Mutating a minibinder against a Methylocystis protein-glutamate O-methyltransferase

The binder covered a mostly helical surface of the Methylocystis protein-glutamate O-methyltransferase, where leucine and aromatic side chains lay among several arginines. The structures and binding effects described here were all computed, and none was measured.

Target sequence: MPGDSGMSFVFARFRRALEERTGISLDADKEYLAESRLSPIMRQHGFPDIAPLVDAFERGEDPSLVQKVIDAMTTNETLFFRDRTPFESFRWHVLPDLLRRRSAERSLRFWCAACSTGQEAYSVAMTLDQEARALRGWSIDILATDLSTSAIETARAGSYSHFEVQRGLPTGHLLRYFHRKEESWRINEHMRARIEFQDFNLLWDFAPLGTFDAIFCRNVLMYFEPETRRAILGRLERALNPGGFLFLGASEGASEAGGMFAPVSGDGVWQARHVETPQKLAVPA

Starting binder, 64 residues: GMTPEEEEMRAYFDLVEEVQAFLVKKFGDDNDLDDENDAELEAALDEVNDADDSNDLEAWLEAQ

Here is the predicted structure of the unmutated complex.
């Protein structure tokens, strides 16, 4: 490239427009990654380079194009039981706590925020199924959301390639919860039926979703600016029932949320503190 | 032609399907499981869960 600036003016415009719509802060040195992800869209629309794509994305007059760009830039690879130990903590530490804490209600709600192509949400569902005897008579809701509409459609279908099911999924889970369809494996219908999949932007108000006993918001906060991350963590804390749990990715932390969360373990599990805010005069924005 | 890795992947998934058919025959499908059969299925799945490749799955089947 001419010059070693690391960023073109067109790419700077794209980064700003993407962040405005999604909150995602794309690093300045990721221009080649973005061009690679957007190349199929450019070919589909006959764009000779990225500039007319960015023009169209900024204008927003073609909602289908806008969504394709968002999907291309926000759908990231994941795998079943990612990092493994958070799901062991979910099964052996978090669920027993919730069973005691919510014994009067006998109702649990879980949210997989930024579920991508669904592997995380299905990992939660399979873990809950392993505890079906302990959960007999309980009402269990699983909400799974992602900004990418194509990721959500993949998640709803629940069909995965041989490569995708090989990653992270124990053989016993494959045997119990999936069936082969030609060159792919599909998670069984009763597992798909347990999850409500919907499109959702983490910049939105969470109140319409209700409250949850555990939220998985893993490997997504790292893409936001610190101020935006703090705001999302605040909304997550308010979306949790008292004593509820937040699961973050291994390289993510909730300590920047000003004491809203206490670490439960070193594997990305946090518990909402719901501490009282000191009573003093509010300062207007 | 397939690479050795692709051949093992195909063999592995073919044997996964064979083990699955064996388990359905022995315990019924997911819609028919009661608590006792579910516990026996879980035990069998735990045994096979240590399988790393197609040879392990074939050995497990032969031991049944």
């Amino acid at each position: 490239m001419p010059g070693d600036s690391g960023m073109s003016f067109v790419f700077a415009r794209f980064r700003r427009a993407l962040e405005e719509r999604t909150g995602i802060s794309l690093d300045a040195d990721k221009e080649y990654l973005a061009e690679s992800r957007l190349s199929p869209i450019m070919r589909q629309h006959g764009f000779p380079d990225i500039a007319p794509l960015v023009d169209a994305f900024e204008r927003g007059e073609d909602p289908s194009l806008v969504q394709k760009v968002i999907d291309a830039m926000t759908t990231n690879e994941t795998l079943f039981f990612r990092d493994r130990t958070p799901f062991e903590s979910f099964r052996w530490h978090v669920l027993p706590d919730l069973l005691r804490r919510r014994s009067a209600e006998r109702s649990l709600r879980f949210w997989c925020a930024a579920c991508s192509t669904g592997q995380e949400a299905y990992s939660v569902a399979m873990t809950l199924d392993q505890e079906a005897r302990a959960l007999r008579g309980w009402s269990i809701d699983i909400l799974a959301t992602d900004l990418s509409t194509s990721a959500i459609e993949t998640a709803r279908a629940g069909s995965y390639s041989h490569f995708e099911v090989q990653r992270g999924l124990p053989t016993g889970h494959l045997l119990r919860y999936f069936h082969r369809k030609e060159e792919s494996w599909r998670i069984n219908e009763h597992m798909r039926a347990r999850i409500e999949f919907q499109d959702f932007n983490l910049l939105w108000d969470f109140a319409p979703l209700g409250t949850f006993d555990a939220i998985f918001c893993r490997n997504v906060l790292m893409y936001f600016e610190p101020e935006t991350r703090r705001a999302i963590l605040g909304r997550l804390e308010r979306a949790l029932n008292p004593g509820g749990f937040l699961f973050l990715g291994a390289s993510e932390g909730a300590s920047e949320a000003g004491g809203m969360f206490a670490p439960v373990s070193g594997d990305g599990v946090w518990q909402a503190r719901h501490v009282e805010t000191p009573q003093k005069l509010a300062v207007p924005a | 032609g397939m690479t050795p890795e692709e051949e093992e992947m195909r063999a592995y998934f073919d044997l996964v399907e064979e083990v699955q058919a064996f388990l359905v025959k022995k315990f019924g499908d997911d819609n028919d499981l009661d608590d006792e059969n579910d516990a026996e299925l879980e035990a069998a799945l735990d045994e096979v869960n240590d399988a790393d490749d197609s040879n392990d799955l074939e050995a497990w089947l032969e031991a049944q």

At the outset, the binder's first helix lay across the target's H162, L175, R180 and W185, while its second helix reached R133, G172 and R176. Each mutant was compared with the baseline, meaning the best design up to that point.

Y12F removed the hydroxyl from a first-helix tyrosine that hydrogen-bonded to the target's T171. For this mutation, the model expected binding to rise, and it entered the baseline. F12 only grazed T171. The neighboring F13 gained a backbone hydrogen bond to target R180, while binder D35 lost its links to R133 and R136. The hydroxyl was apparently dispensable, though these contacts did not clearly explain the gain.

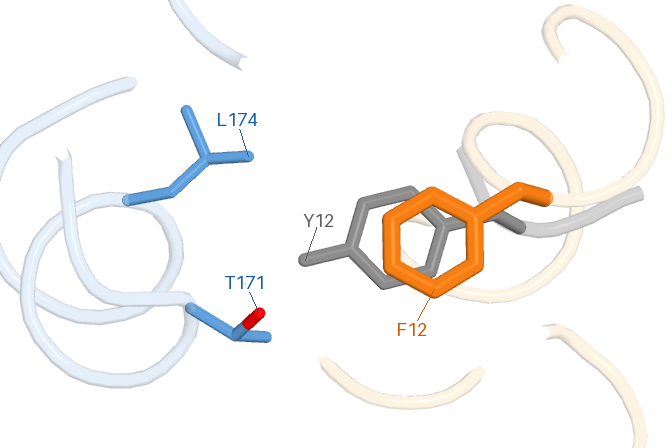
Y12F beside target T171 and L174, with the old side chain in gray, the new one in orange and target residues in blue. Dashes in these pictures mark polar contacts in a single prediction; the text goes by what most predictions agree on, which may be fewer bonds.

D52V replaced a second-helix aspartate that had no lasting contact with the target. Due to this mutation, the predicted interaction was reinforced, and it was carried forward. V52 packed against target T171, which also picked up contacts from binder V16 and N49. A small nonpolar side chain probably suited the threonine's methyl group better than a carboxylate did.

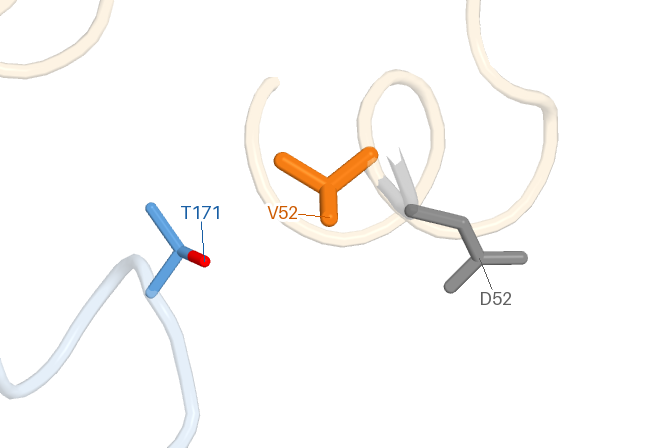
D52V beside target T171.

E17A shortened a first-helix glutamate that lay against the target's R180 and formed a salt bridge with it. The computed effect was neutral for binding, so E17 stayed. The alanine merely brushed R180 and W185. Binder D14 also paired with R180, which may have made this bridge expendable.

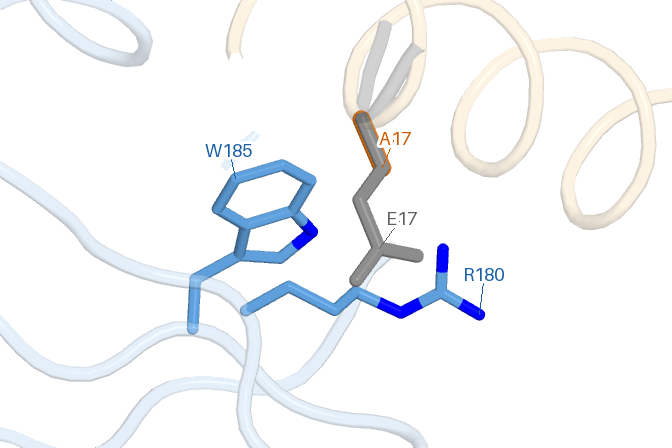
E17A with target R180 and W185.

M9I put a branched side chain in place of a first-helix methionine that rested on the target's H162 and F163. In this variant, predicted recognition of the target was intact, and the baseline stood. Isoleucine reached only H162, suggesting that the contact with F163 contributed little.

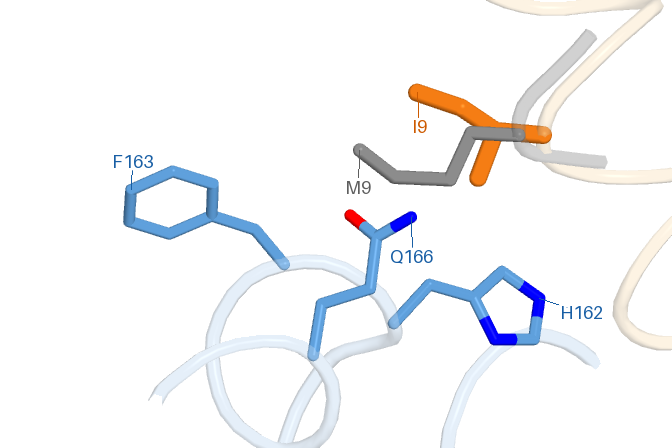
M9I with target H162, F163 and Q166.

D30L changed an aspartate in the loop between the binder's helices, where it had no regular partner on the target. Here the model expected binding to rise, and L30 joined F12 and V52 in the baseline. Its backbone hydrogen-bonded to target R176. Binder N31 engaged H190 and D35 regained its bridge to R136, although binder E36 and N37 lost polar contacts. Since the leucine's contact ran through the main chain, the benefit may have come from how the loop settled.

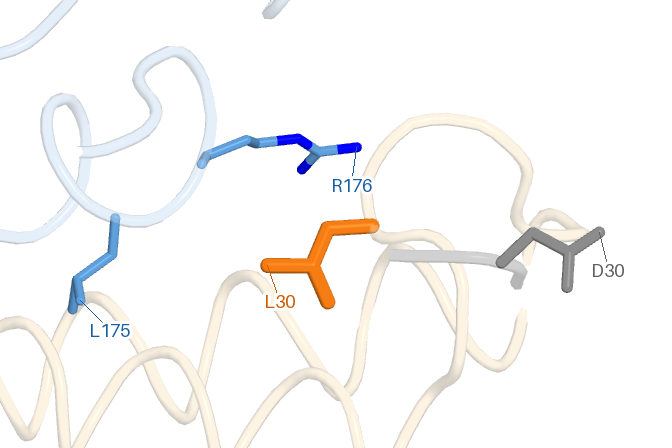
D30L near target L175 and R176, with the old binder superposed on the new pose.

R10E reversed the charge of a first-helix arginine that paired with the target's E183. The modelled interaction was undisturbed by the reversal, which was not kept. E10 sat close to the like charge of E183 but formed a salt bridge with target R180, so the new attraction plausibly offset the cost.

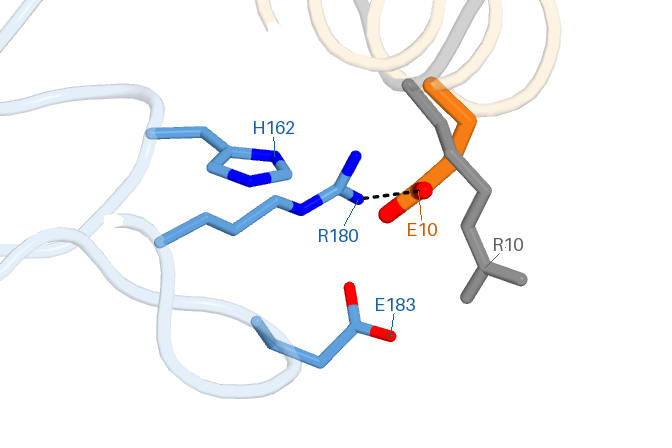
R10E with target H162, R180 and E183.

L41A trimmed a second-helix leucine that leaned on the target's R176. Its predicted effect on binding was neutral, and the baseline retained leucine. Alanine made no persistent target contact, which suggested that this piece of packing was not essential.

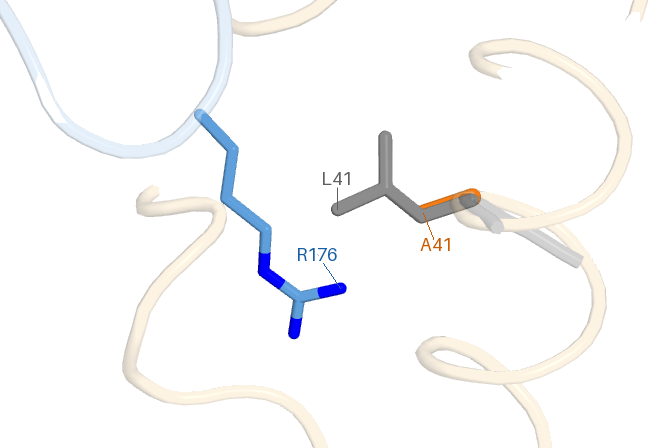
L41A beside target R176.

V19W placed a bulky indole where a first-helix valine touched the target's L175. In this variant, predicted recognition was poorer, and the mutation was dropped. Tryptophan reached both L175 and T171, while binder V16 shifted from T171 to L174. The ring probably disturbed a close fit, despite touching more of the target itself.

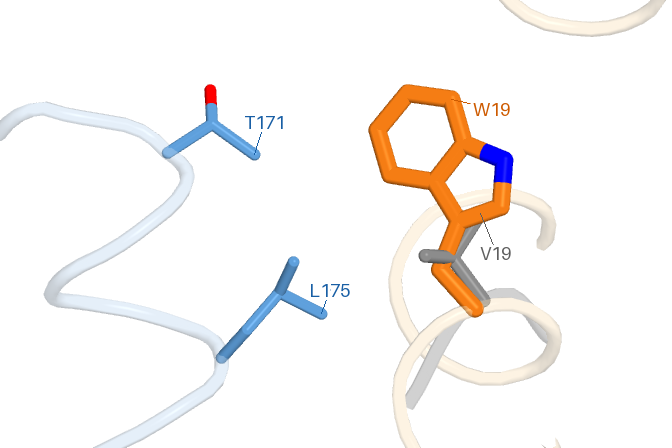
V19W with target T171 and L175.

E42R reversed a second-helix glutamate that, in this baseline, formed a salt bridge with the target's R176. The model expected binding to hold, and the baseline was unchanged. R42 came near the positive charges of target R91 and R176, but it also lay against Q130 and hydrogen-bonded to the backbone of D129 and Q130. These effects may have cancelled.

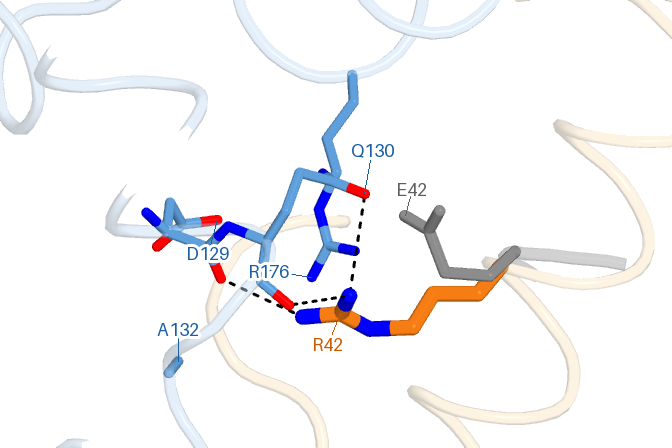
E42R with target D129, Q130, A132 and R176.

L41S put a small polar residue in place of the binder leucine resting on target R176. Due to this mutation, the computed interaction was undermined, so L41 remained. Serine had no stable target contact, although binder L30 now packed against R176. Alanine had given up the same contact without penalty, so the likelier cause was serine's polarity or its weaker tendency to form a helix.

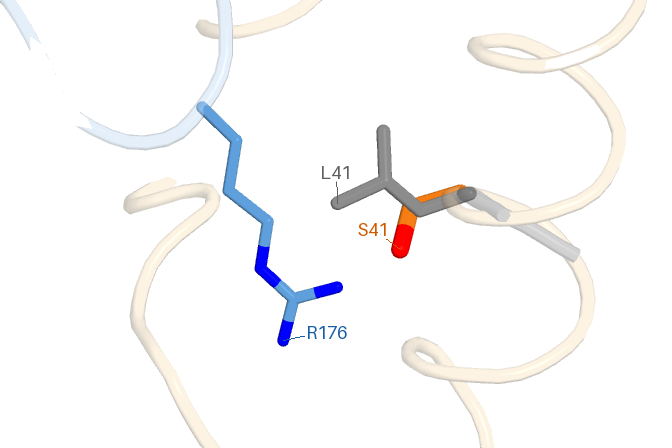
L41S beside target R176.

F13H altered the first-helix ring nestled among the target's H162, V165, Q166, L174 and W185. Predicted recognition was intact in this variant, and F13 stayed in the baseline. Histidine still lay against H162 and Q166, and it hydrogen-bonded to Q166 and W185, while binder F12 gained contact with Q166. These additions seemed to compensate for the lost nonpolar packing.

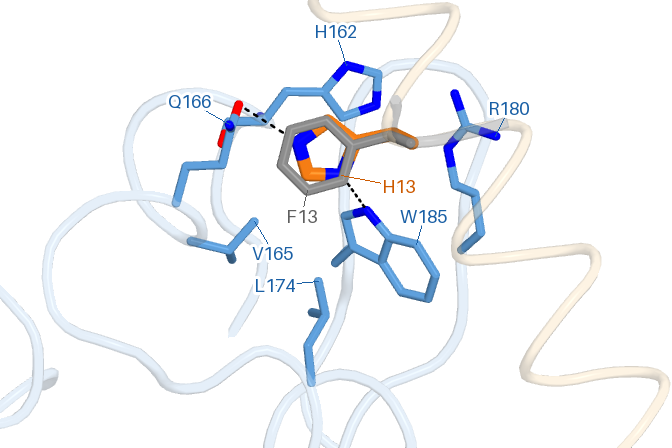
F13H among target H162, V165, Q166, L174, R180 and W185.

E42Q removed the charge from the binder glutamate paired with target R176. The computed effect was neutral for binding, and the mutation was not adopted. Glutamine only skimmed Q130 and R176. Together with E42R, this suggested that the salt bridge was worth little, as is common for ion pairs exposed to water.

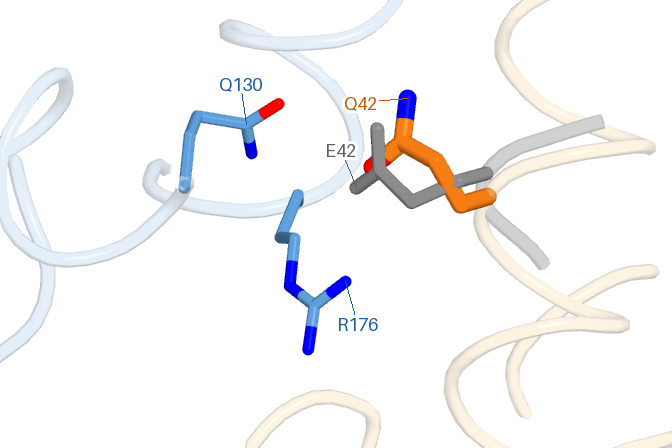
E42Q with target Q130 and R176.

D38N made an amide of the second-helix aspartate that bridged the target's R133 and R176. For this mutation, binding was expected to hold, and D38 was retained. Asparagine hydrogen-bonded to R176, so a neutral polar group appeared sufficient, even though binder N31 also lost its hydrogen bond to H190.

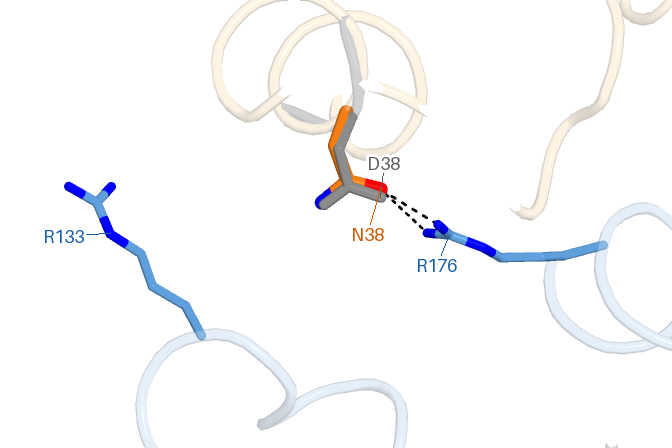
D38N with target R133 and R176.

R10H exchanged the binder arginine paired with target E183 for a shorter, largely uncharged ring. The change left the predicted interaction undisturbed and the baseline as it was. Histidine rested against E183 without a salt bridge. As with R10E, the position seemed to have no need for a positive charge.

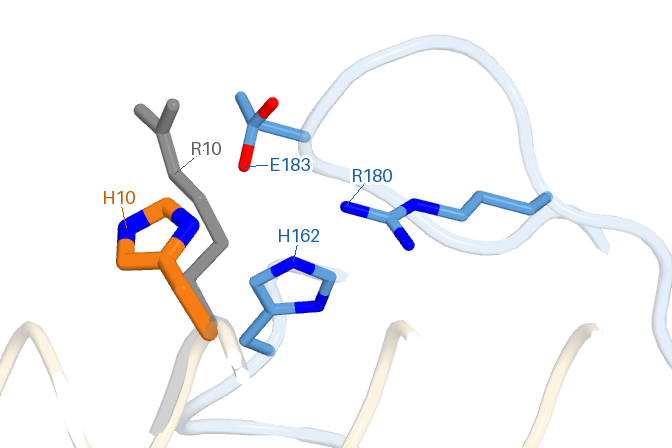
R10H with target H162, R180 and E183.

D14K reversed the first-helix aspartate that formed a salt bridge with the target's R180. The modelled effect on binding was neutral, and the lysine was not carried forward. It scarcely reached R180, and binder F13 lost its backbone hydrogen bond to that arginine. Binder E17 may have covered the loss, mirroring E17A.

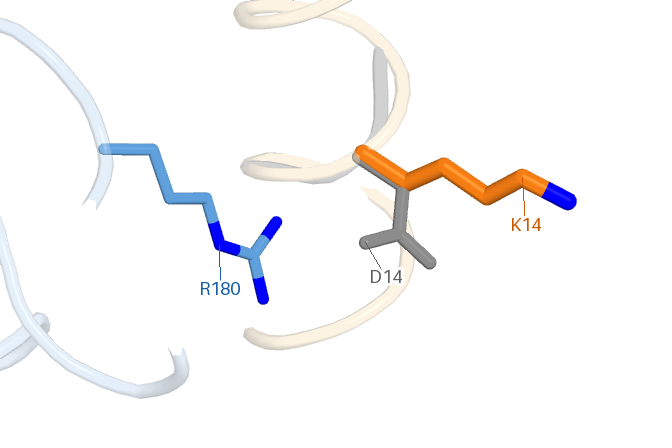
D14K beside target R180.

E42D shortened the binder glutamate paired with target R176 by a methylene group. In this variant, computed recognition of the target was intact, and the baseline kept E42. Aspartate preserved the salt bridge, while binder L30 and L41 lost their contacts with R176. Position 42 thus appeared tolerant of changes in both length and charge.

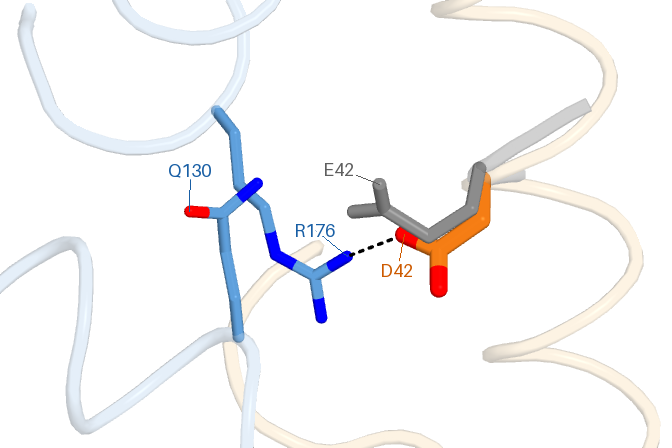
E42D with target Q130 and R176.

The best design overall was Y12F+D30L+D52V. It was predicted to bind far better than the start, and its interface was modelled with confidence.

Final sequence: GMTPEEEEMRAFFDLVEEVQAFLVKKFGDLNDLDDENDAELEAALDEVNDAVDSNDLEAWLEAQ

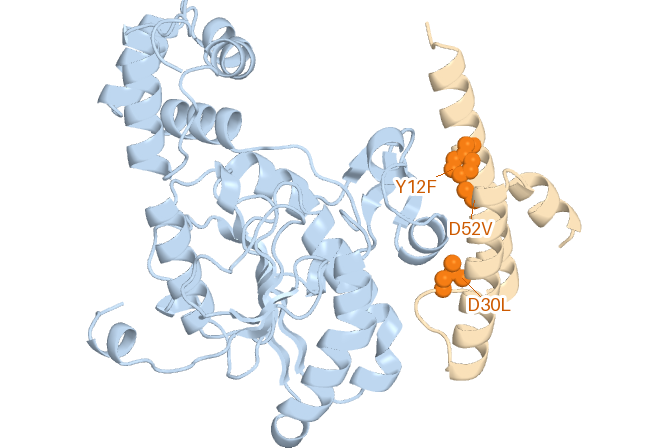
The final complex, with the target in pale blue, the binder in pale orange and the side chains of Y12F+D30L+D52V as orange spheres.

For this target, the predictions favored a closely fitted nonpolar face over T171 and L175, supplied by binder V16, V19, L23, L45, V48 and V52. They preferred phenylalanine to tyrosine at binder position 12, valine to aspartate at 52, and leucine to aspartate at 30 in the loop. The ring at position 13, beside target H162, Q166 and W185, could be phenylalanine or histidine. Binder Q20 and N49 hydrogen-bonded to the target's backbone, though neither was varied.

Acidic binder residues at 14, 17, 38 and 42 complemented the target's arginines, but each could lose its negative charge individually at no clear predicted cost, and combined losses went untested. What the predictions argued against was the bulk of tryptophan at position 19 and a serine at position 41, where leucine or alanine served about equally well.